Target, a YopX protein domain-containing protein from Fusobacterium: MSFEVITVGIFKGSSYVITHIDDGRYNWYCGYVEVPKNHIYFEQHYDDINDIECHGGLTYSGYRFRDGAYYIGFDTNHFDSEPCNNVVFVENECLNIIDQLIKLNN

Starting nanobody (VHH): EVQLLESGGGLVQPGGSLRLSCAASGFTGKIEVDYWVRQAPGKGPEWVSTIFVDTGATYYADSVKGRFTISRDNSKNTLYLQMNSLRAEDTAVYYCAKLVLLPDDYLEEYRGQGTLVTVSS

Co-folded model of the target and the binder:
Amino acid sequence: MSFEVITVGIFKGSSYVITHIDDGRYNWYCGYVEVPKNHIYFEQHYDDINDIECHGGLTYSGYRFRDGAYYIGFDTNHFDSEPCNNVVFVENECLNIIDQLIKLNN
Amino acid sequence: EVQLLESGGGLVQPGGSLRLSCAASGFTGKIEVDYWVRQAPGKGPEWVSTIFVDTGATYYADSVKGRFTISRDNSKNTLYLQMNSLRAEDTAVYYCAKLVLLPDDYLEEYRGQGTLVTVSS
Repeated sequence: MSFEVITVGIFKGSSYVITHIDDGRYNWYCGYVEVPKNHIYFEQHYDDINDIECHGGLTYSGYRFRDGAYYIGFDTNHFDSEPCNNVVFVENECLNIIDQLIKLNN
Repeated sequence: EVQLLESGGGLVQPGGSLRLSCAASGFTGKIEVDYWVRQAPGKGPEWVSTIFVDTGATYYADSVKGRFTISRDNSKNTLYLQMNSLRAEDTAVYYCAKLVLLPDDYLEEYRGQGTLVTVSS
């Protein structure tokens, strides 16, 4: 199994990270979006985050990549992910999640 | 040793233009993202613009879209911000910044000391 960070970005002040996973048989992407410390969803488990829409729903929440940084994430390892299993789709989804977080913070 | 050094700030009249520069040195990361952040007096930091080094893709805050242009000269490892049609609300200290993926897949953020832009009659 291999794991590789393939994209890092900054959009509207939030970082995002895209990873590619290859287990020798299947490959997929994960998108991770930083939640600002002043956000209502900071340090919230993804099962408790109901107002963020993304491909397949959120599947990750936790501290990662950088000291003190909290991320939420999704992946393209789902039934019917095939048309979404590419870096362009995943990056756009990360940007959409950032926009949704900003709207919720007003 | 990693260094970011901004220049090009100053006093300019409304409607005027400035070009900011940021010279970078000492970076050894696998992935780098360059961006500008500004901080107006008495306010928190505001993201201005991002450029992706590998693709050249650019993103802008709504407040500057259409007036500012981010760019890079890869041969000089230098980041630029061309600011046109400047307004009083653009007055701020402008920081260049870099988000770097290190060899151990750890992300580090680097930020320069800033350059002051004052837009005033």

All structures and outcomes here are model predictions, untested by experiment. Residues are numbered sequentially along each chain, not by an antibody scheme.

The site centred on a largely hydrophobic target strand running from V5 to F11. Binder I31, V33 and Y35 in CDR1, T50, F52 and Y59 in CDR2, and L99 and L101 in CDR3 lined this strand. The binder's framework W47 met target F11, K12 and G13, while its CDR3 residues Y106 and L107 reached the target loop around F65 and R66. Each design was built on and compared with the baseline, the best design up to that point.

## Design 1: I31L/E108K

I31L/E108K left predicted binding about the same and was not kept. Binder L31 retained isoleucine's contacts with target V5, I6 and V8 and added T7, while position 108 made no lasting contact as either residue. Elsewhere, binder Y106 lost its hydrogen bonds to target D67.

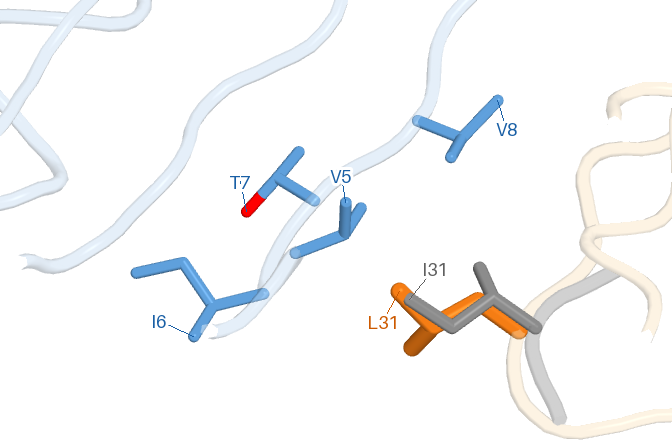
I31L is shown with the old side chain in gray, the new one in orange, and target V5, I6, T7 and V8 in blue. In every panel, a dashed line is a polar contact in that particular model; only those that persist from model to model count as bonds in the text.

## Design 2: T50N/F52I/A57T

T50N/F52I/A57T was predicted to strengthen binding and became the baseline. Binder N50 kept the hydrogen bond to the backbone of target I10 and also packed against that residue. Binder I52 replaced phenylalanine against target G9, and position 57 still had no steady contact.

Binder V33 and W47 also gained contact with target I10, while binder I31 traded target V5 for T7. Closer packing around I10 may have helped, but no single substitution could be credited.

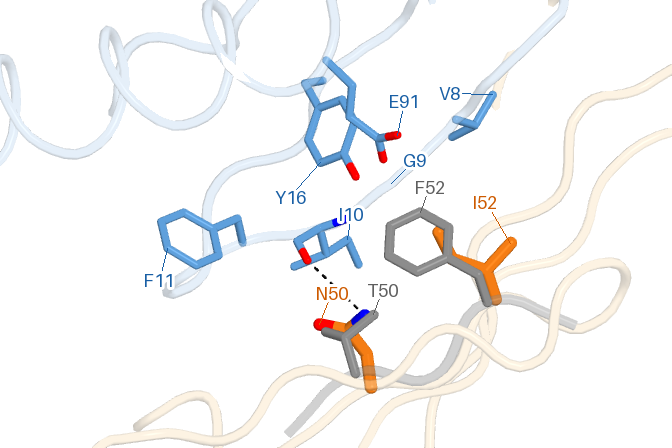
F52I and T50N are shown near target G9, I10, F11 and Y16.

## Design 3: V33I/Y59E/D105K

V33I/Y59E/D105K was predicted to bind much worse and was discarded. Binder I33 added target G9 to its contacts, and binder K105 added target F3, but binder E59 lost target L95 while keeping F11. Binder N50 also lost its hydrogen bond, and binder I31 left target T7 and V8. A charge beside hydrophobic F11, or extra bulk at binder position 33, may have disturbed the fit along the strand.

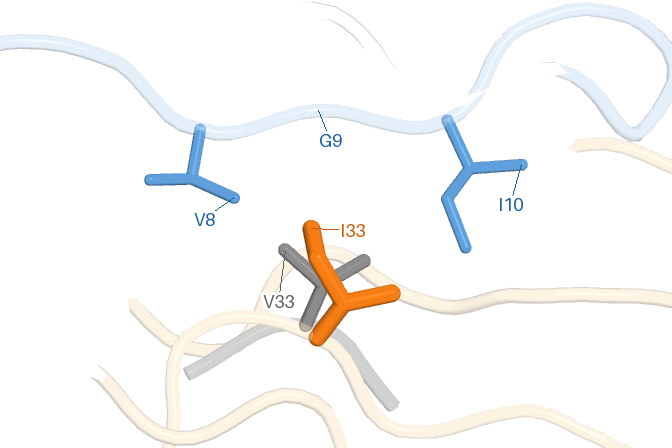
V33I is shown beside target V8, G9 and I10.

## Design 4: N50R

N50R greatly underperformed the baseline in silico. Asparagine had hydrogen-bonded to the backbone of target I10, whereas the arginine variant could not be placed reliably on the target. A long, charged side chain was probably hard to accommodate so near the strand.

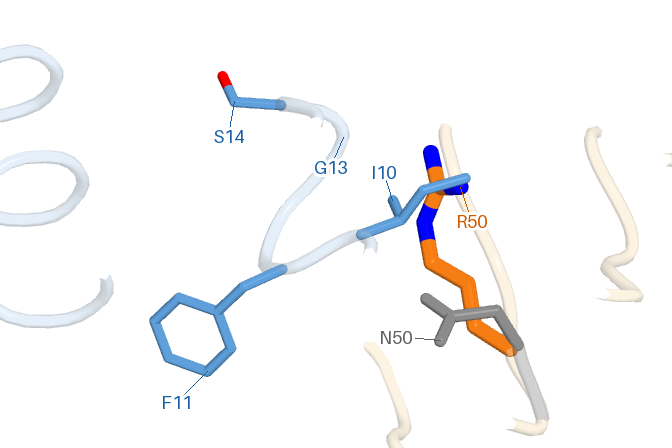
N50R is laid onto the earlier design's pose, near target I10, F11, G13 and S14.

## Design 5: Y59I

Y59I was predicted to weaken binding and was dropped. Tyrosine had rested against target F11 and L95, but isoleucine reached only F11. Hydrophobicity alone seemed insufficient, perhaps because a branched side chain fitted less well than a flat ring.

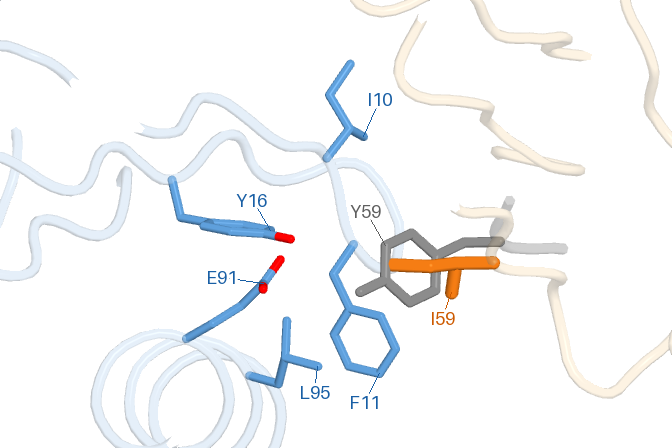
Y59I is shown with target F11, Y16, E91 and L95.

## Design 6: I31V/N50Y

With I31V/N50Y, the nanobody was predicted to bind far worse. In the baseline, binder I31 touched target T7 and V8, and binder N50 bonded to target I10, but the variant gave no dependable structure for comparison. Crowding at position 50 would agree with N50R, although the shorter valine may have contributed.

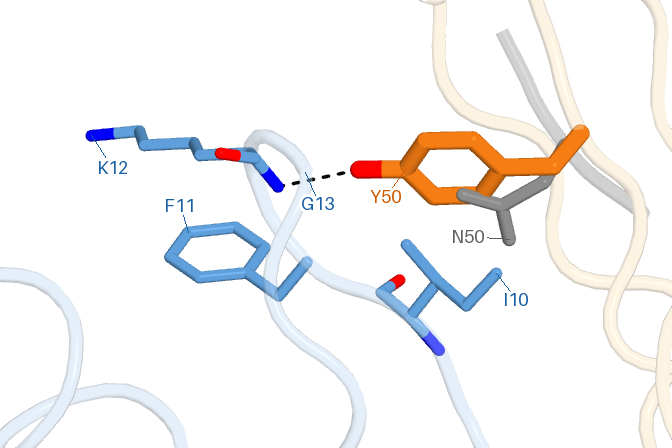
N50Y is shown near target I10, F11, K12 and G13.

## Design 7: N50M/Y59L

N50M/Y59L underperformed by a wide margin in silico, and its binding orientation was uncertain. Methionine lacked asparagine's hydrogen-bonding amide beside target I10, and leucine removed the ring that had met target F11 and L95. Either loss could have mattered.

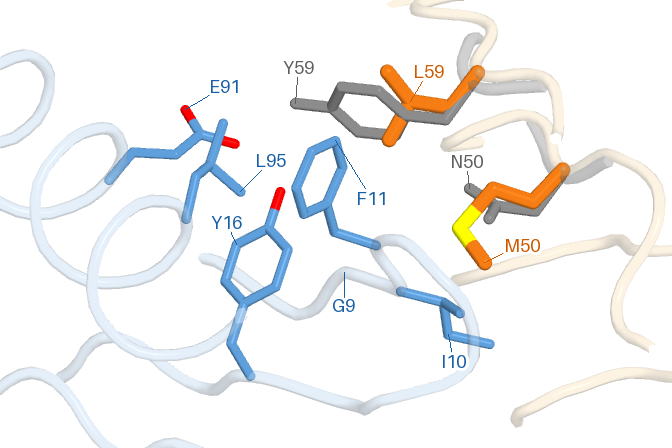
Y59L and N50M are overlaid on the earlier design's pose, with target I10, F11, Y16 and L95.

## Design 8: N50W

N50W was predicted to weaken binding severely. A bulky indole replaced the small amide that had bonded to target I10, and no trustworthy complex emerged. Like arginine, tryptophan pointed to limited room at this position.

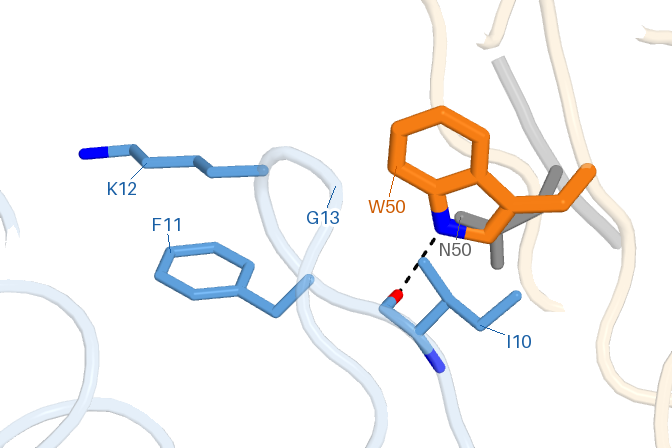
N50W is shown alongside target I10, F11, K12 and G13.

## Design 9: I31M/V33Y/D105Y

I31M/V33Y/D105Y was predicted to bind much worse, leaving design 2 as the baseline. The original binder residues had together covered target V5, T7, V8 and I10. Longer or larger replacements may have crowded the strand, but without a reliable pose the cause remained unresolved.

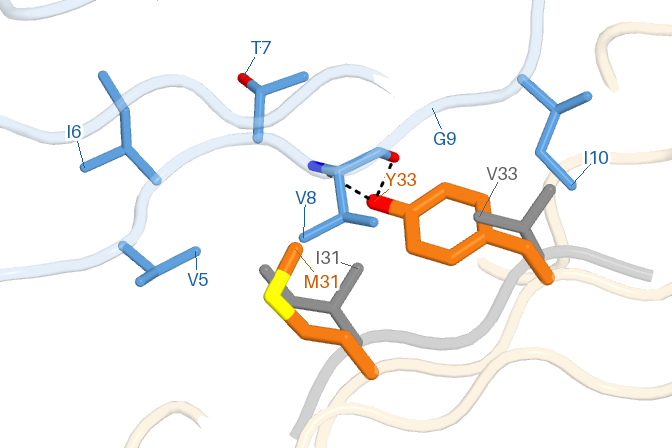
I31M and V33Y are shown along the target stretch from V5 to I10.

## Design 10: Y59H

Y59H performed on a par with the baseline in silico and was not adopted. Histidine kept contact with target F11 and lost L95, just as isoleucine had. Losing L95 therefore did not by itself explain Y59I, and an aromatic ring against F11 looked like the more relevant feature.

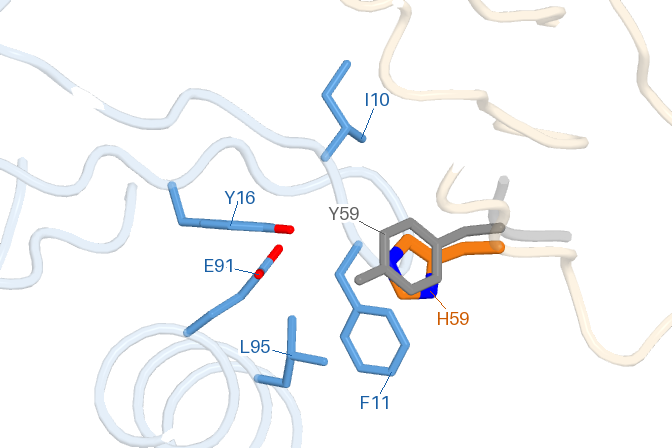
Y59H is shown near target F11, Y16, E91 and L95.

## Design 11: Y106Q

Y106Q made little difference to predicted binding, so the baseline stood. Tyrosine had packed against target F65, R66 and D67 and hydrogen-bonded to D67, whereas glutamine only grazed them. The salt bridge from binder E109 to target R66 also disappeared. These exposed interactions apparently contributed little overall.

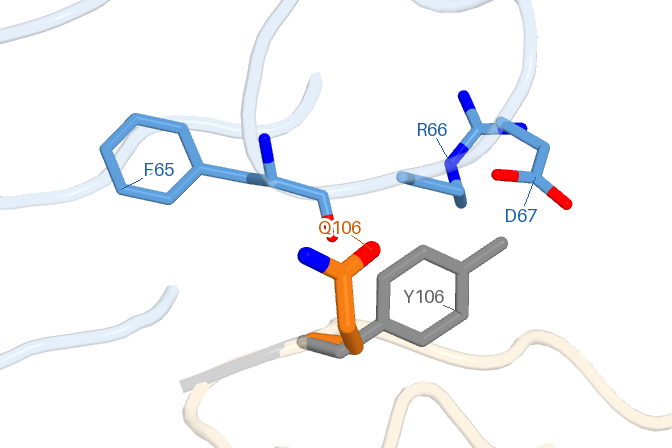
Y106Q is shown with target F65, R66 and D67.

## Design 12: Y106L/E109T

Y106L/E109T outperformed the baseline in silico and was carried forward. Binder L106 packed against target F65 alone, giving up tyrosine's contacts with R66 and D67. Binder T109 only brushed target R66, where glutamate had formed a salt bridge. Leucine may have suited the hydrophobic F65, but the contacts did not explain the gain, and neither substitution was tried alone.

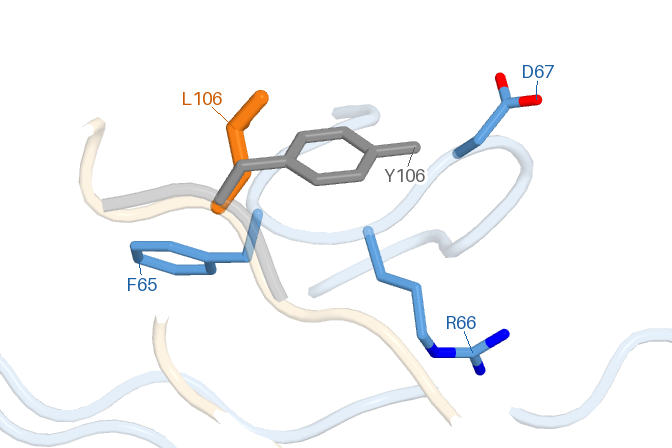
Y106L is shown beside target F65, R66 and D67.

## Design 13: D105Y

Predicted binding was essentially unchanged by D105Y, which was not retained. Aspartate had touched target V5, and tyrosine extended to F3 and E4 as well, without evident benefit. This tolerance suggested that I31M or V33Y had caused the loss in design 9, although the baseline had since changed.

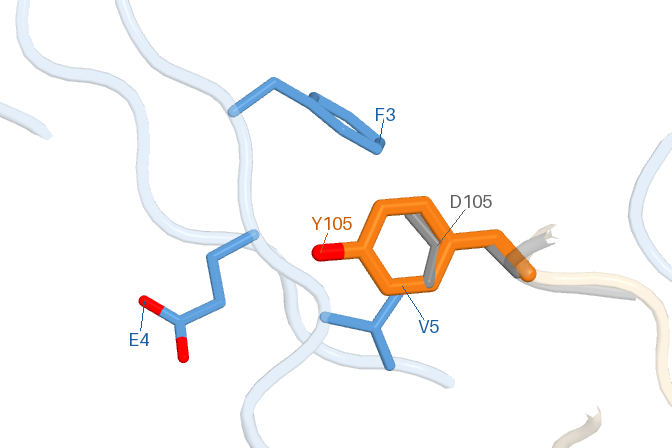
D105Y is shown near target F3, E4 and V5.

## Design 14: N50T

N50T, a return to the starting residue, was predicted to bind better and became the baseline. Threonine kept both the packing and the backbone hydrogen bond with target I10. Around it, binder W47 shifted from target I10 to F11, binder I31 regained target V5, and binder Y59 gained a hydrogen bond to target Y16.

The compact threonine may have let these residues settle more favorably. The result also suggested that design 2 had owed its gain to F52I, A57T or both.

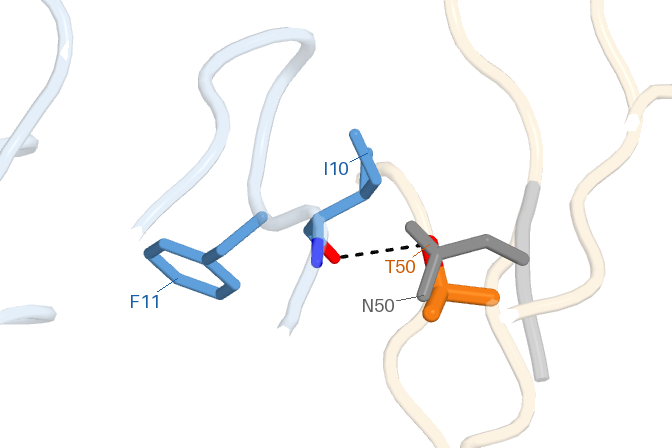
N50T is shown with target I10 and F11.

## Design 15: Y35T/L101F

Y35T/L101F was predicted to weaken binding sharply and was rejected. Binder Y35 had lain against target I10, and binder L101 against target V5, but the variant had no well-defined placement. Threonine may have left a gap, or phenylalanine may have been too large; the two effects could not be separated.

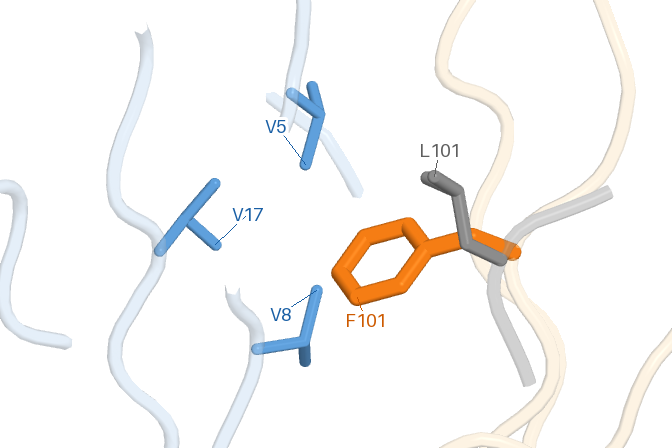
L101F is laid onto the earlier design's pose, beside target V5, V8 and V17.

## Design 16: T50Y

T50Y heavily underperformed in silico. Threonine's hydrogen bond and packing at target I10 gave way to a complex that could not be modelled with confidence. Tyrosine was thus poorly tolerated even on its own, supporting a size limit at binder position 50.

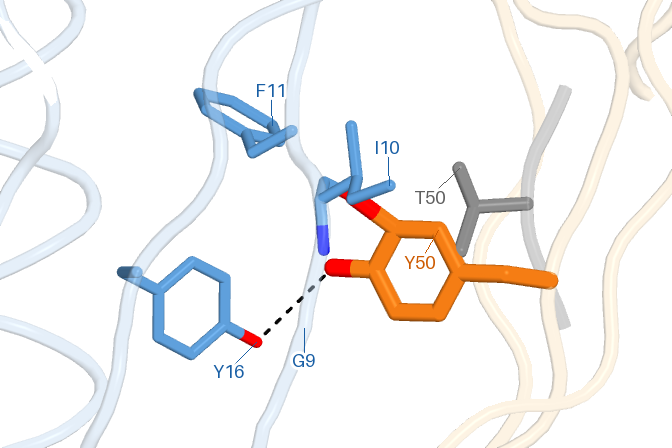
T50Y is shown near target G9, I10, F11 and Y16.

## Design 17: I31Y/Y59T

I31Y/Y59T was predicted to bind far worse and was set aside. Binder Y31 gained a hydrogen bond to the backbone of target I6 but lost V5 and T7. Binder T59 kept target F11 while losing Y16 and L95. Binder W47, I52 and L99 also lost contact with target F11, G9 and V8, respectively, suggesting that the pair had loosened the fit along the strand.

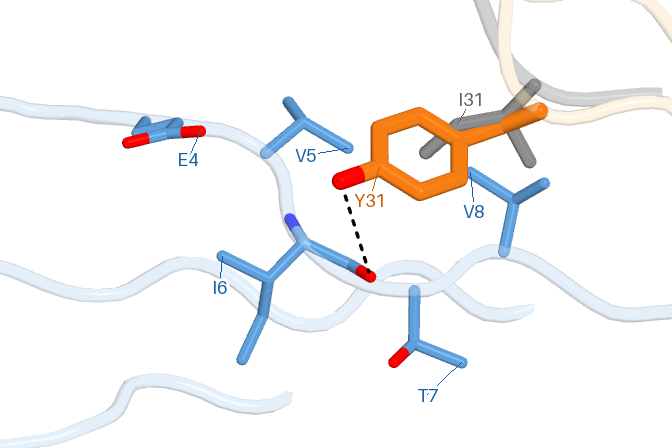
I31Y is shown along the target stretch from E4 to V8.

## The final design and what the target favored

Design 14 was the best overall: EVQLLESGGGLVQPGGSLRLSCAASGFTGKIEVDYWVRQAPGKGPEWVSTIIVDTGTTYYADSVKGRFTISRDNSKNTLYLQMNSLRAEDTAVYYCAKLVLLPDDLLETYRGQGTLVTVSS

It carried F52I/A57T/Y106L/E109T, had a confidently modelled interface, and was predicted to bind far better than the starting nanobody.

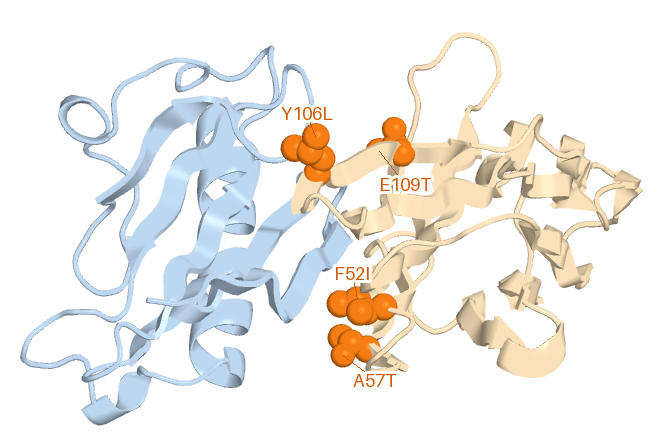
The final complex is shown with the target in pale blue, the binder in pale orange, and side chains that differ from the start as orange spheres.

The predictions favored close hydrophobic coverage of target V5 to F11, supplied by binder I31, V33, Y35, W47, I52, L99 and L101. Binder position 50 called for a small polar side chain able to bond to the backbone of target I10, with threonine preferred to asparagine. Binder position 59 favored an aromatic ring against target F11, and tyrosine could also hydrogen-bond to target Y16.

At the target loop, binder L107 packed against F65 and R66 and made a backbone hydrogen bond to F65, although it was never varied. Binder L106 and T109 were favored as a pair, and polar bonds to target R66 and D67 appeared dispensable.

The predictions argued most clearly against large residues at binder position 50, and also against removing the ring at 59. Tyrosine at binder position 31 or 33, threonine at 35 and phenylalanine at 101 deserved caution, though each was tried only in combination.